The binder covers a surface of Gar1, an H/ACA RNA-protein complex protein from Ignisphaera, made up of strands bearing aromatic and small polar side chains, their neighbouring loops, and a largely basic C-terminal tail. All structures and outcomes here are computed, and none rests on a binding measurement.

Target sequence: MVWQYCFCGVTSLTTKPLGSVIHVTKSNYVIVKLSESHELPHVGVEVVNANNEVIGKVIDIIGPTAQPFAVIKPLKHTVTSLLKPTSFLFYRIPRKSGKKGRRHEL

Starting antibody Fv: VH: QVQLQESGPGLVKPSETLSLTCTVSGYSISSRSVWGWIRQPPGKGLEWIGSIYSDGPAFYNPSLKTRVTISVDTSKNQFSLKLSSVTAADTAVYYCARHLLVLEDGEIEILHAFGIWGQGTMVTVSS VL: QSALTQPPSASGSPGQSVTISCTGTSSDIGGYDDVSWYQQHPGKAPKLMIYEVDTRPSGVPDRFSGSKSGNTASLTVSGLQAEDEADYYCSSLANPVYWVFGGGTKLTVL

The predicted pose of the binder on its target:
Amino acid sequence: MVWQYCFCGVTSLTTKPLGSVIHVTKSNYVIVKLSESHELPHVGVEVVNANNEVIGKVIDIIGPTAQPFAVIKPLKHTVTSLLKPTSFLFYRIPRKSGKKGRRHEL
Amino acid sequence: QVQLQESGPGLVKPSETLSLTCTVSGYSISSRSVWGWIRQPPGKGLEWIGSIYSDGPAFYNPSLKTRVTISVDTSKNQFSLKLSSVTAADTAVYYCARHLLVLEDGEIEILHAFGIWGQGTMVTVSS
Amino acid sequence: QSALTQPPSASGSPGQSVTISCTGTSSDIGGYDDVSWYQQHPGKAPKLMIYEVDTRPSGVPDRFSGSKSGNTASLTVSGLQAEDEADYYCSSLANPVYWVFGGGTKLTVL
């Protein structure tokens, strides 16, 4: 519990919306319809639900460029029993340091 | 010059539904963003009620989840709050807000702060 | 998830510096850098003063600064001016889509 969310004050983390679960395949992969983000998640990012529970990791991005989908490998087989169609998932990444120096508030 | 304005009844009877609307100007509510409701009981601190993403999902404070609905009306550029089965404990100033948005590398990034607030509307729950 | 703890009051004389603390847990301030500070004058809406621990929105004077160490975030107001007298609230992300607030600090300029 203690270190699941922290590298002792040196970690800069952010969360981003991933998308909605469409279904779980027979091979126990979770298929997620990606949200309206311009930025695709990287393969290997950790996926969590709204309660910060780890679902698994992105292992692939599939589908047409106009509507991509993420393929999630579950952390455990039991995780998929908690998911239903329309469950909304998030991913966590380190926040970029310095904001690349070109950040404009809207 | 994005502006948010709350509207709705200032007095609601116990057990009824509190219904508020936030009118947005200077930004299309269907554009990439997240819209929230926060309340403040008289003389007390702030409490997040819920937020709704422009592409559909809404998320709510677990303590209120069974009684809260947030929805968007894109034709009126508005989003709304409904809180059912109210009691005196729901008496508060209600604020609508837009989460902070930044443009970075040609893309809109939604941040986890409340950047623009309405002026607030007092709702009293009383018989 | 727990409310963030702030001192109920703080004070300083014009030109001095005051630091307001905001203590949470490893599940909020300790686990996320999505810490923000809001200024609220009587009868007015909150105004965002700091986000992402230490970043000032456009239009906020540089005498407002933020920092974080472990589970405690801090807002420092330097060069105090009369208009800085207000309530100050901290906030942190606690889950991917859950925000917690501190109880508020009344800042008085003597």

Numbering runs sequentially along each chain. Binder residues are marked heavy or light, and unmarked residues belong to Gar1. At the start, CDR-H2 and CDR-L3 cover the patch around Ala50, Phe88 and Phe90, CDR-H3 pairs with the tail backbone, and acidic light-chain residues meet Arg95. Each step is compared with the parent, the best design so far.

## Step 1: light 51 and 96

With light Y51F and light P96S, the design ranks worse. In the parent, light Tyr51 hydrogen-bonds to Glu105, and light Pro96 rests against Thr15, Val48, Ala50, Asn52 and Phe90. The variant has no reliable bound model, so the cost of losing the hydroxyl or the proline ring can only be inferred.

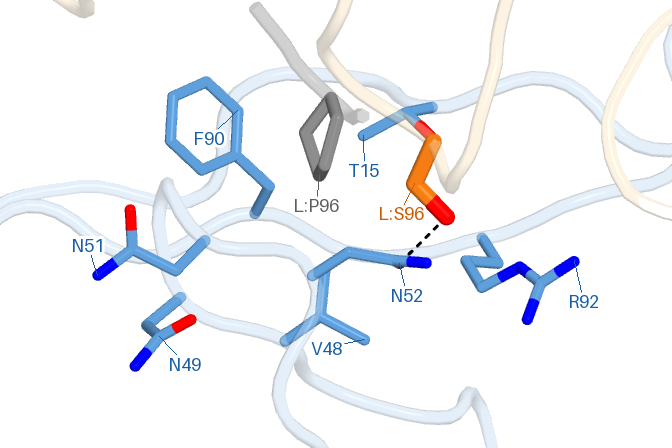
Light P96S near Thr15, Val48 and Phe90, with the old side chain gray, the new one orange and target residues blue. Here and below, any dashes link polar atoms that lie close in one sampled model; the text counts only contacts that most of the models share.

## Step 2: heavy 55, 59 and 111

Heavy D55H, F59L and L111K are predicted to destabilize the complex greatly. Heavy Asp55 originally meets Glu36, heavy Phe59 covers Ala50, Phe88 and Phe90, and heavy Leu111 lies against Arg103. The new contacts are uncertain, but reduced aromatic packing and a lysine beside an arginine are plausible liabilities.

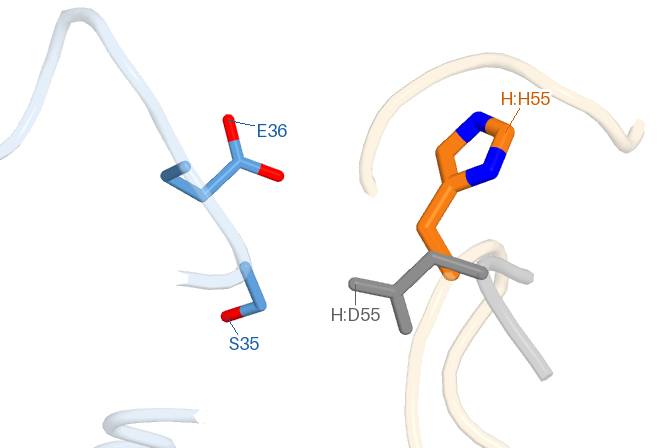
Heavy D55H beside Ser35 and Glu36.

## Step 3: heavy 55, 107 and 112

Heavy D55E, E107V and H112S rank far better and are carried forward. Heavy Asp55 bonds to the Glu36 backbone but sits near that residue's negative charge; the longer heavy Glu55 instead hydrogen-bonds to Ser35 and reaches Phe88. Heavy Val107 lies against His38 and Glu39, whereas the glutamate had no lasting contact. Heavy Ser112 only grazes Thr15, giving up the histidine's hydrogen bonds.

Elsewhere, light Tyr32 gains a hydrogen bond to Arg92 and light Asp34 one to the Thr15 backbone, while light Glu52 loses its salt bridge to Arg95. Less repulsion near the target's acidic loop may explain the gain, though no edit is isolated.

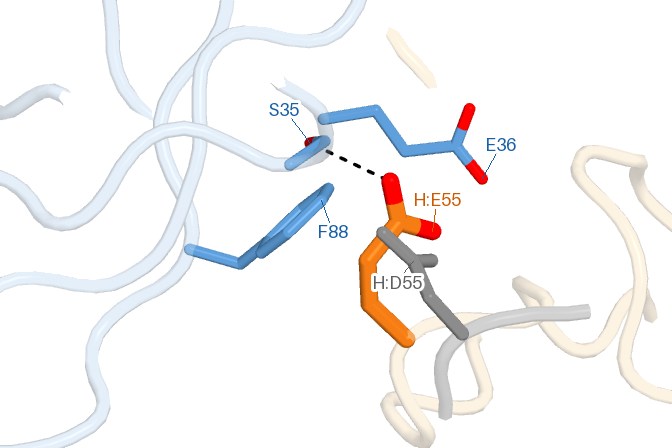
Heavy D55E with Ser35, Glu36 and Phe88.

## Step 4: heavy 57, light 33 and 58

The modelled interface deteriorates sharply with heavy P57L, light D33S and light S58V. In the parent, heavy Pro57 contacts Phe88, light Asp33 forms a salt bridge with Arg95, and the light Ser58 backbone bonds to Glu105. Removing the charge pair may contribute, but the variant cannot be placed dependably.

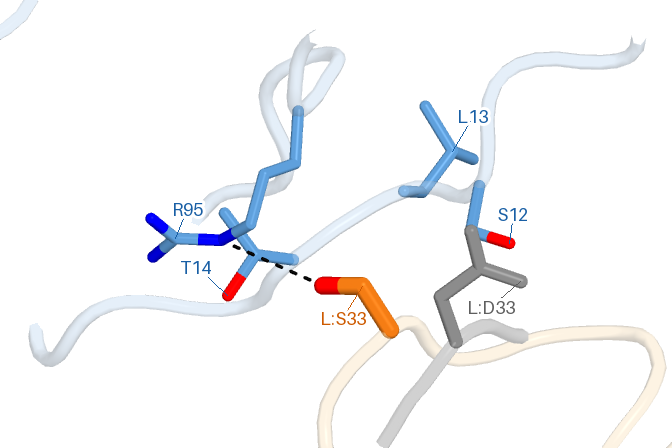
Light D33S with Ser12, Leu13, Thr14 and Arg95.

## Step 5: heavy 57 and light 96

Heavy P57N together with light P96S ranks far worse. Both prolines touch the aromatic patch, heavy Pro57 at Phe88 and light Pro96 at Phe90 and nearby Asn52. Polar, more flexible replacements may loosen this cover, although no trustworthy geometry shows how.

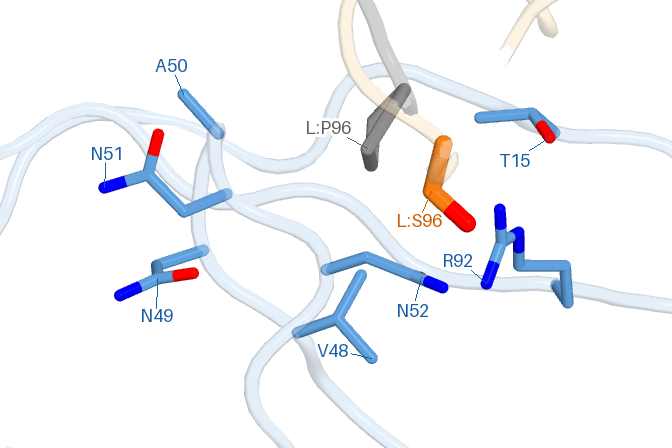
Light P96S, overlaid on the parent's pose, near Val48, Ala50 and Asn52.

## Step 6: heavy 100 and 103

Heavy L100Q and L103S are predicted to stabilize the complex, and both are kept. Heavy Gln100 brushes Glu105, where the leucine had no steady partner. Heavy Ser103 preserves the backbone pairing with His104 and the contact with Leu106, so neither appears to need a large side chain. Light Glu52 gains a salt bridge to Lys16 as heavy Glu104 loses one to Arg103. These exchanges do not clearly explain the improvement.

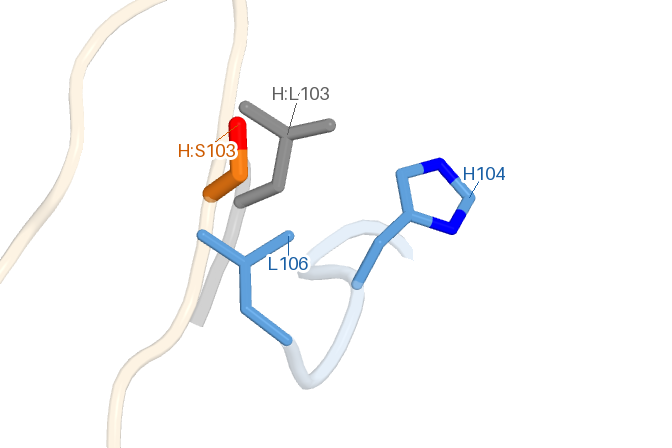
Heavy L103S beside His104 and Leu106.

## Step 7: heavy 57 and light 96

Applied to the new parent, heavy P57N and light P96S again rank far worse. The parent's prolines still meet Phe88 and Phe90, and the variant finds no convincing placement. The CDR-H3 changes evidently do not compensate for this pair.

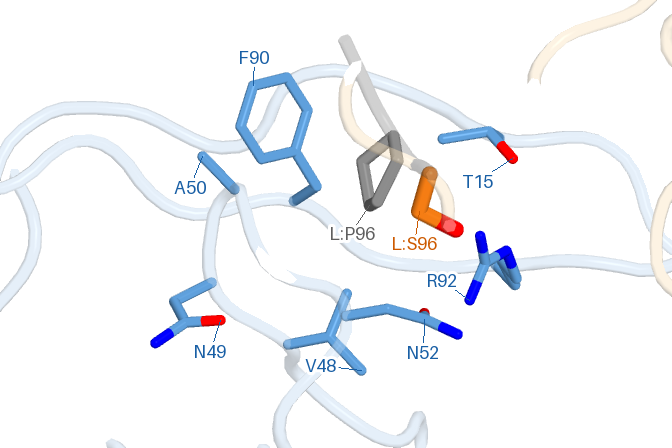
Light P96S, overlaid on the parent's pose, near Ala50, Asn52 and Phe90.

## Step 8: heavy 57, light 96 and 99

Combining heavy P57N and light P96S with light W99F is predicted to destabilize the complex severely. Light Trp99 has no persistent target contact, so a smaller ring there offers no obvious replacement for the proline contacts. The bound arrangement remains unresolved.

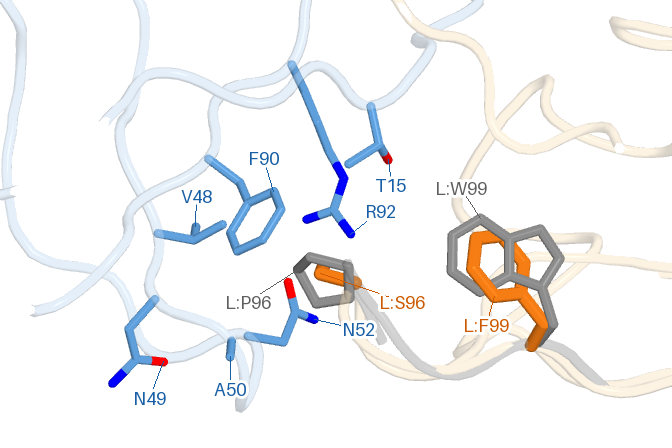
Light P96S and W99F, overlaid on the parent's pose, with Thr15, Asn52 and Phe90.

## Step 9: heavy 32 and 98

With heavy R32K and R98K, the design ranks far worse. Heavy Arg32 leans on His38 in the parent, and heavy Arg98 hydrogen-bonds to the backbone of the terminal Leu106. Lysine keeps the charge, which suggests that arginine's reach or hydrogen-bonding geometry matters at one or both sites; the lysines' own contacts are unknown.

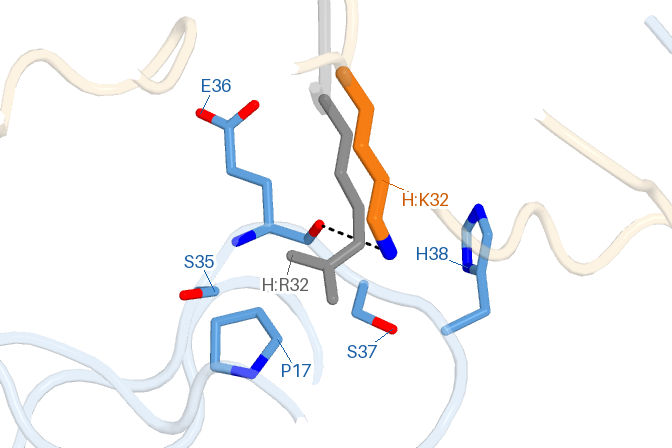
Heavy R32K near Glu36, Ser37 and His38.

## Step 10: heavy 57 and 111, light 96

Heavy P57N, heavy L111I and light P96S make the modelled interface deteriorate greatly. Heavy Leu111 only skims Lys16 and Arg103 in the parent. No credible complex emerges, and the recurring loss of both prolines is a likelier cause than the isoleucine.

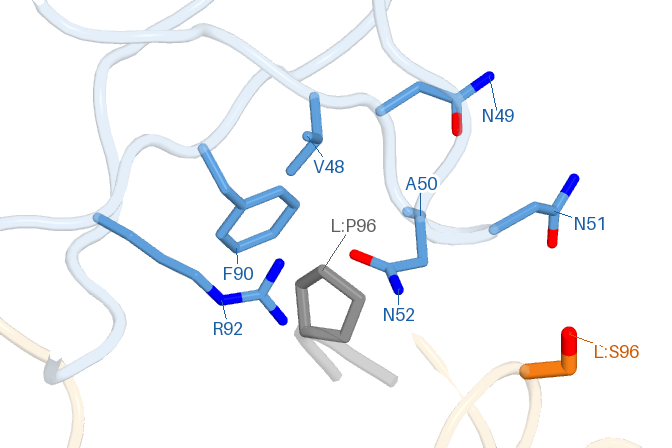
Light P96S, overlaid on the parent's pose, near Val48, Asn52 and Phe90.

## Step 11: heavy 103, light 57 and 95

Heavy S103L, light P57S and light N95G rank far worse. The restored heavy Leu103 keeps the same tail contacts, light Ser57 turns a faint contact with Glu105 into a hydrogen bond, and light Gly95 loses marginal contacts around Ala50. Heavy Glu55 also loses its bond to Ser35. This mixed picture hardly accounts for so large a drop; added flexibility from removing a proline and introducing a glycine may contribute.

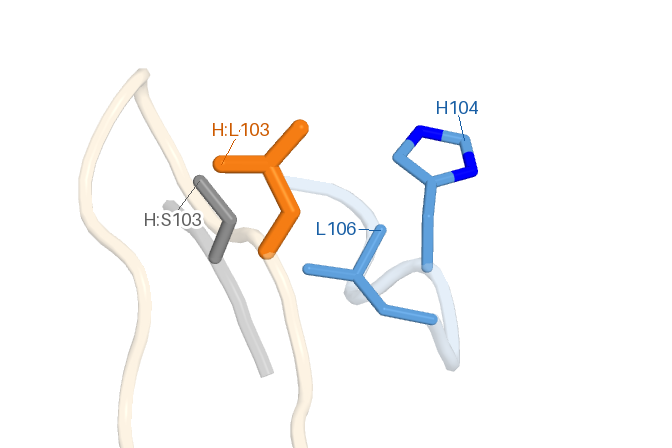
Heavy S103L beside His104 and Leu106.

## Step 12: heavy 57 and 99, light 95

With heavy P57N, heavy H99L and light N95T, the modelled interface improves, and this variant becomes the parent. Heavy Asn57 retains the proline's contact with Phe88 and adds hydrogen bonds to Ser20 and the Thr86 backbone. Light Thr95 replaces glancing contacts with a bond to the Ala50 backbone. Heavy position 99 has no steady target contact before or after, while heavy Glu55 trades Ser35 for Phe88.

The new hydrogen bonds plausibly help, though credit cannot be divided. Since asparagine is accommodated here with light Pro96 intact, light P96S becomes the stronger suspect in the earlier pairings.

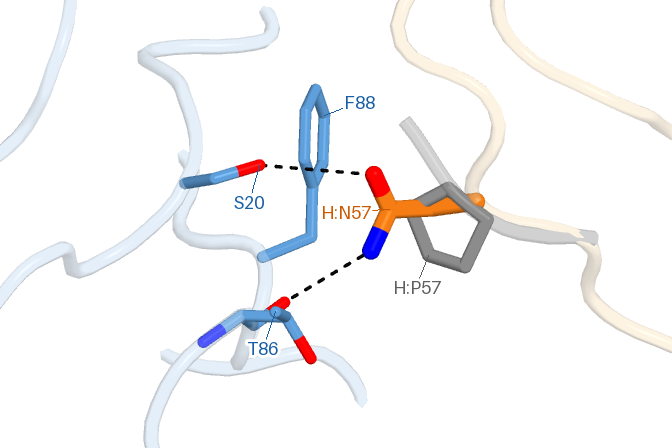
Heavy P57N with Ser20, Thr86 and Phe88.

## Step 13: heavy 59, light 54 and 93

Heavy F59L, light D54S and light L93I are predicted to destabilize the complex greatly. In the parent, heavy Phe59 covers the aromatic patch, light Asp54 pairs with Arg95, and light Leu93 sits against Thr15. Disturbing any of these could be costly, and the variant's model is too uncertain to distinguish them.

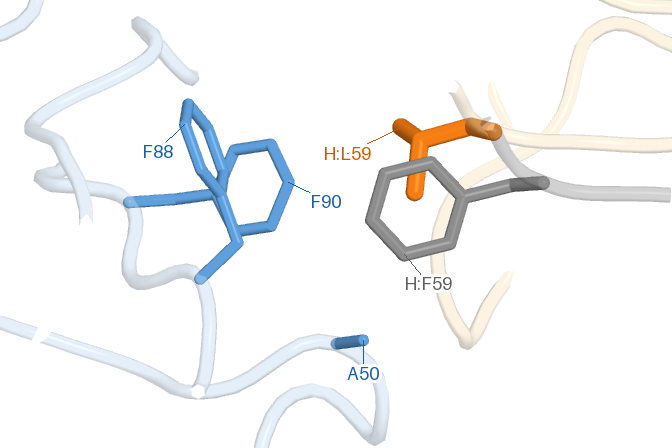
Heavy F59L with Ala50, Phe88 and Phe90.

## Step 14: heavy 98 and light 33

The design carrying heavy R98N and light D33S ranks worse. The shorter heavy Asn98 loses the bond to Leu106. Light Ser33 keeps the backbone pairing with Leu13 and adds a bond to the Thr11 backbone, but holds Arg95 by a hydrogen bond in place of a salt bridge. The binder shifts, and heavy Arg32 leaves Ser37 and His38. The neutral replacements apparently do not make up for the charged residues' contacts.

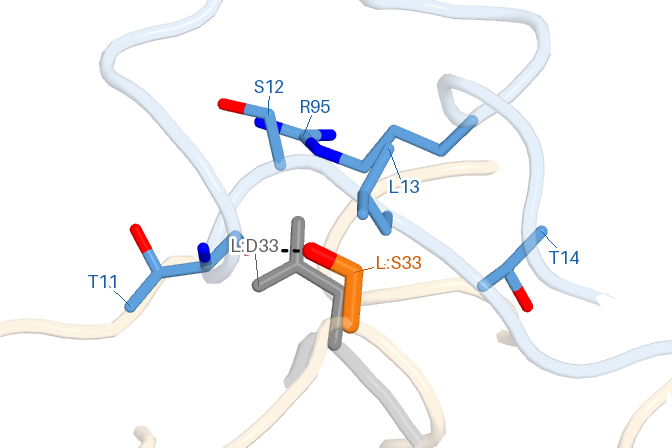
Light D33S with Thr11, Ser12, Leu13 and Arg95.

## Step 15: heavy 59 and light 53

Heavy F59L with light V53I ranks far worse. Light Val53 scarcely reaches Arg95, whereas heavy Phe59 spans Ala50, Phe88 and Phe90. Every variant with heavy Leu59 falls steeply and lacks a reliable bound model, pointing to the lost ring, although that edit is never tested alone.

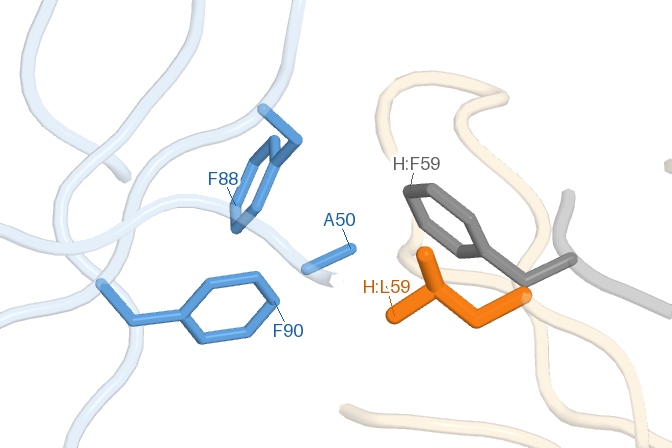
Heavy F59L beside Ala50, Phe88 and Phe90.

## The resulting design and the target's preferences

The best design comes from step 12 and ranks far better than the start. It carries heavy D55E, P57N, H99L, L100Q, L103S, E107V and H112S, plus light N95T.

Final sequence: VH: QVQLQESGPGLVKPSETLSLTCTVSGYSISSRSVWGWIRQPPGKGLEWIGSIYSEGNAFYNPSLKTRVTISVDTSKNQFSLKLSSVTAADTAVYYCARLQLVSEDGVIEILSAFGIWGQGTMVTVSS VL: QSALTQPPSASGSPGQSVTISCTGTSSDIGGYDDVSWYQQHPGKAPKLMIYEVDTRPSGVPDRFSGSKSGNTASLTVSGLQAEDEADYYCSSLATPVYWVFGGGTKLTVL

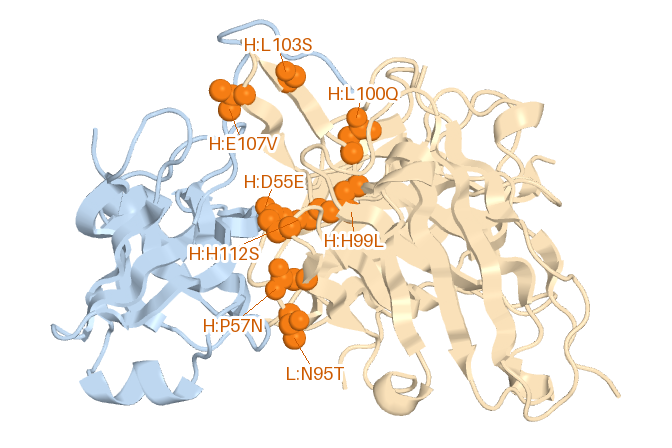
The final complex, with Gar1 pale blue, the binder pale orange and side chains that differ from the start as orange spheres.

The predictions favor nonpolar cover over Phe88 and Phe90, supplied by aromatic heavy Tyr53 and Phe59 and by light Pro96 and Val97. Hydrogen-bonding side chains, heavy Asn57 and light Thr95, suit the rim of that patch. Near the target's acidic loop, the favored combination has glutamate at heavy 55 and uncharged valine at heavy 107.

The tail is held through the backbone at heavy 101 and 103, where serine suffices at the latter, and by heavy Arg98. Acidic heavy Glu109 and light Asp33, Glu52 and Asp54 complement the target's Lys16, Arg95 and Arg103.

Because all edits come in groups, single-position preferences remain inferences. The predictions argue most consistently against leucine at heavy 59 and serine at light 96, and also against shortening heavy Arg98 or neutralizing light Asp33.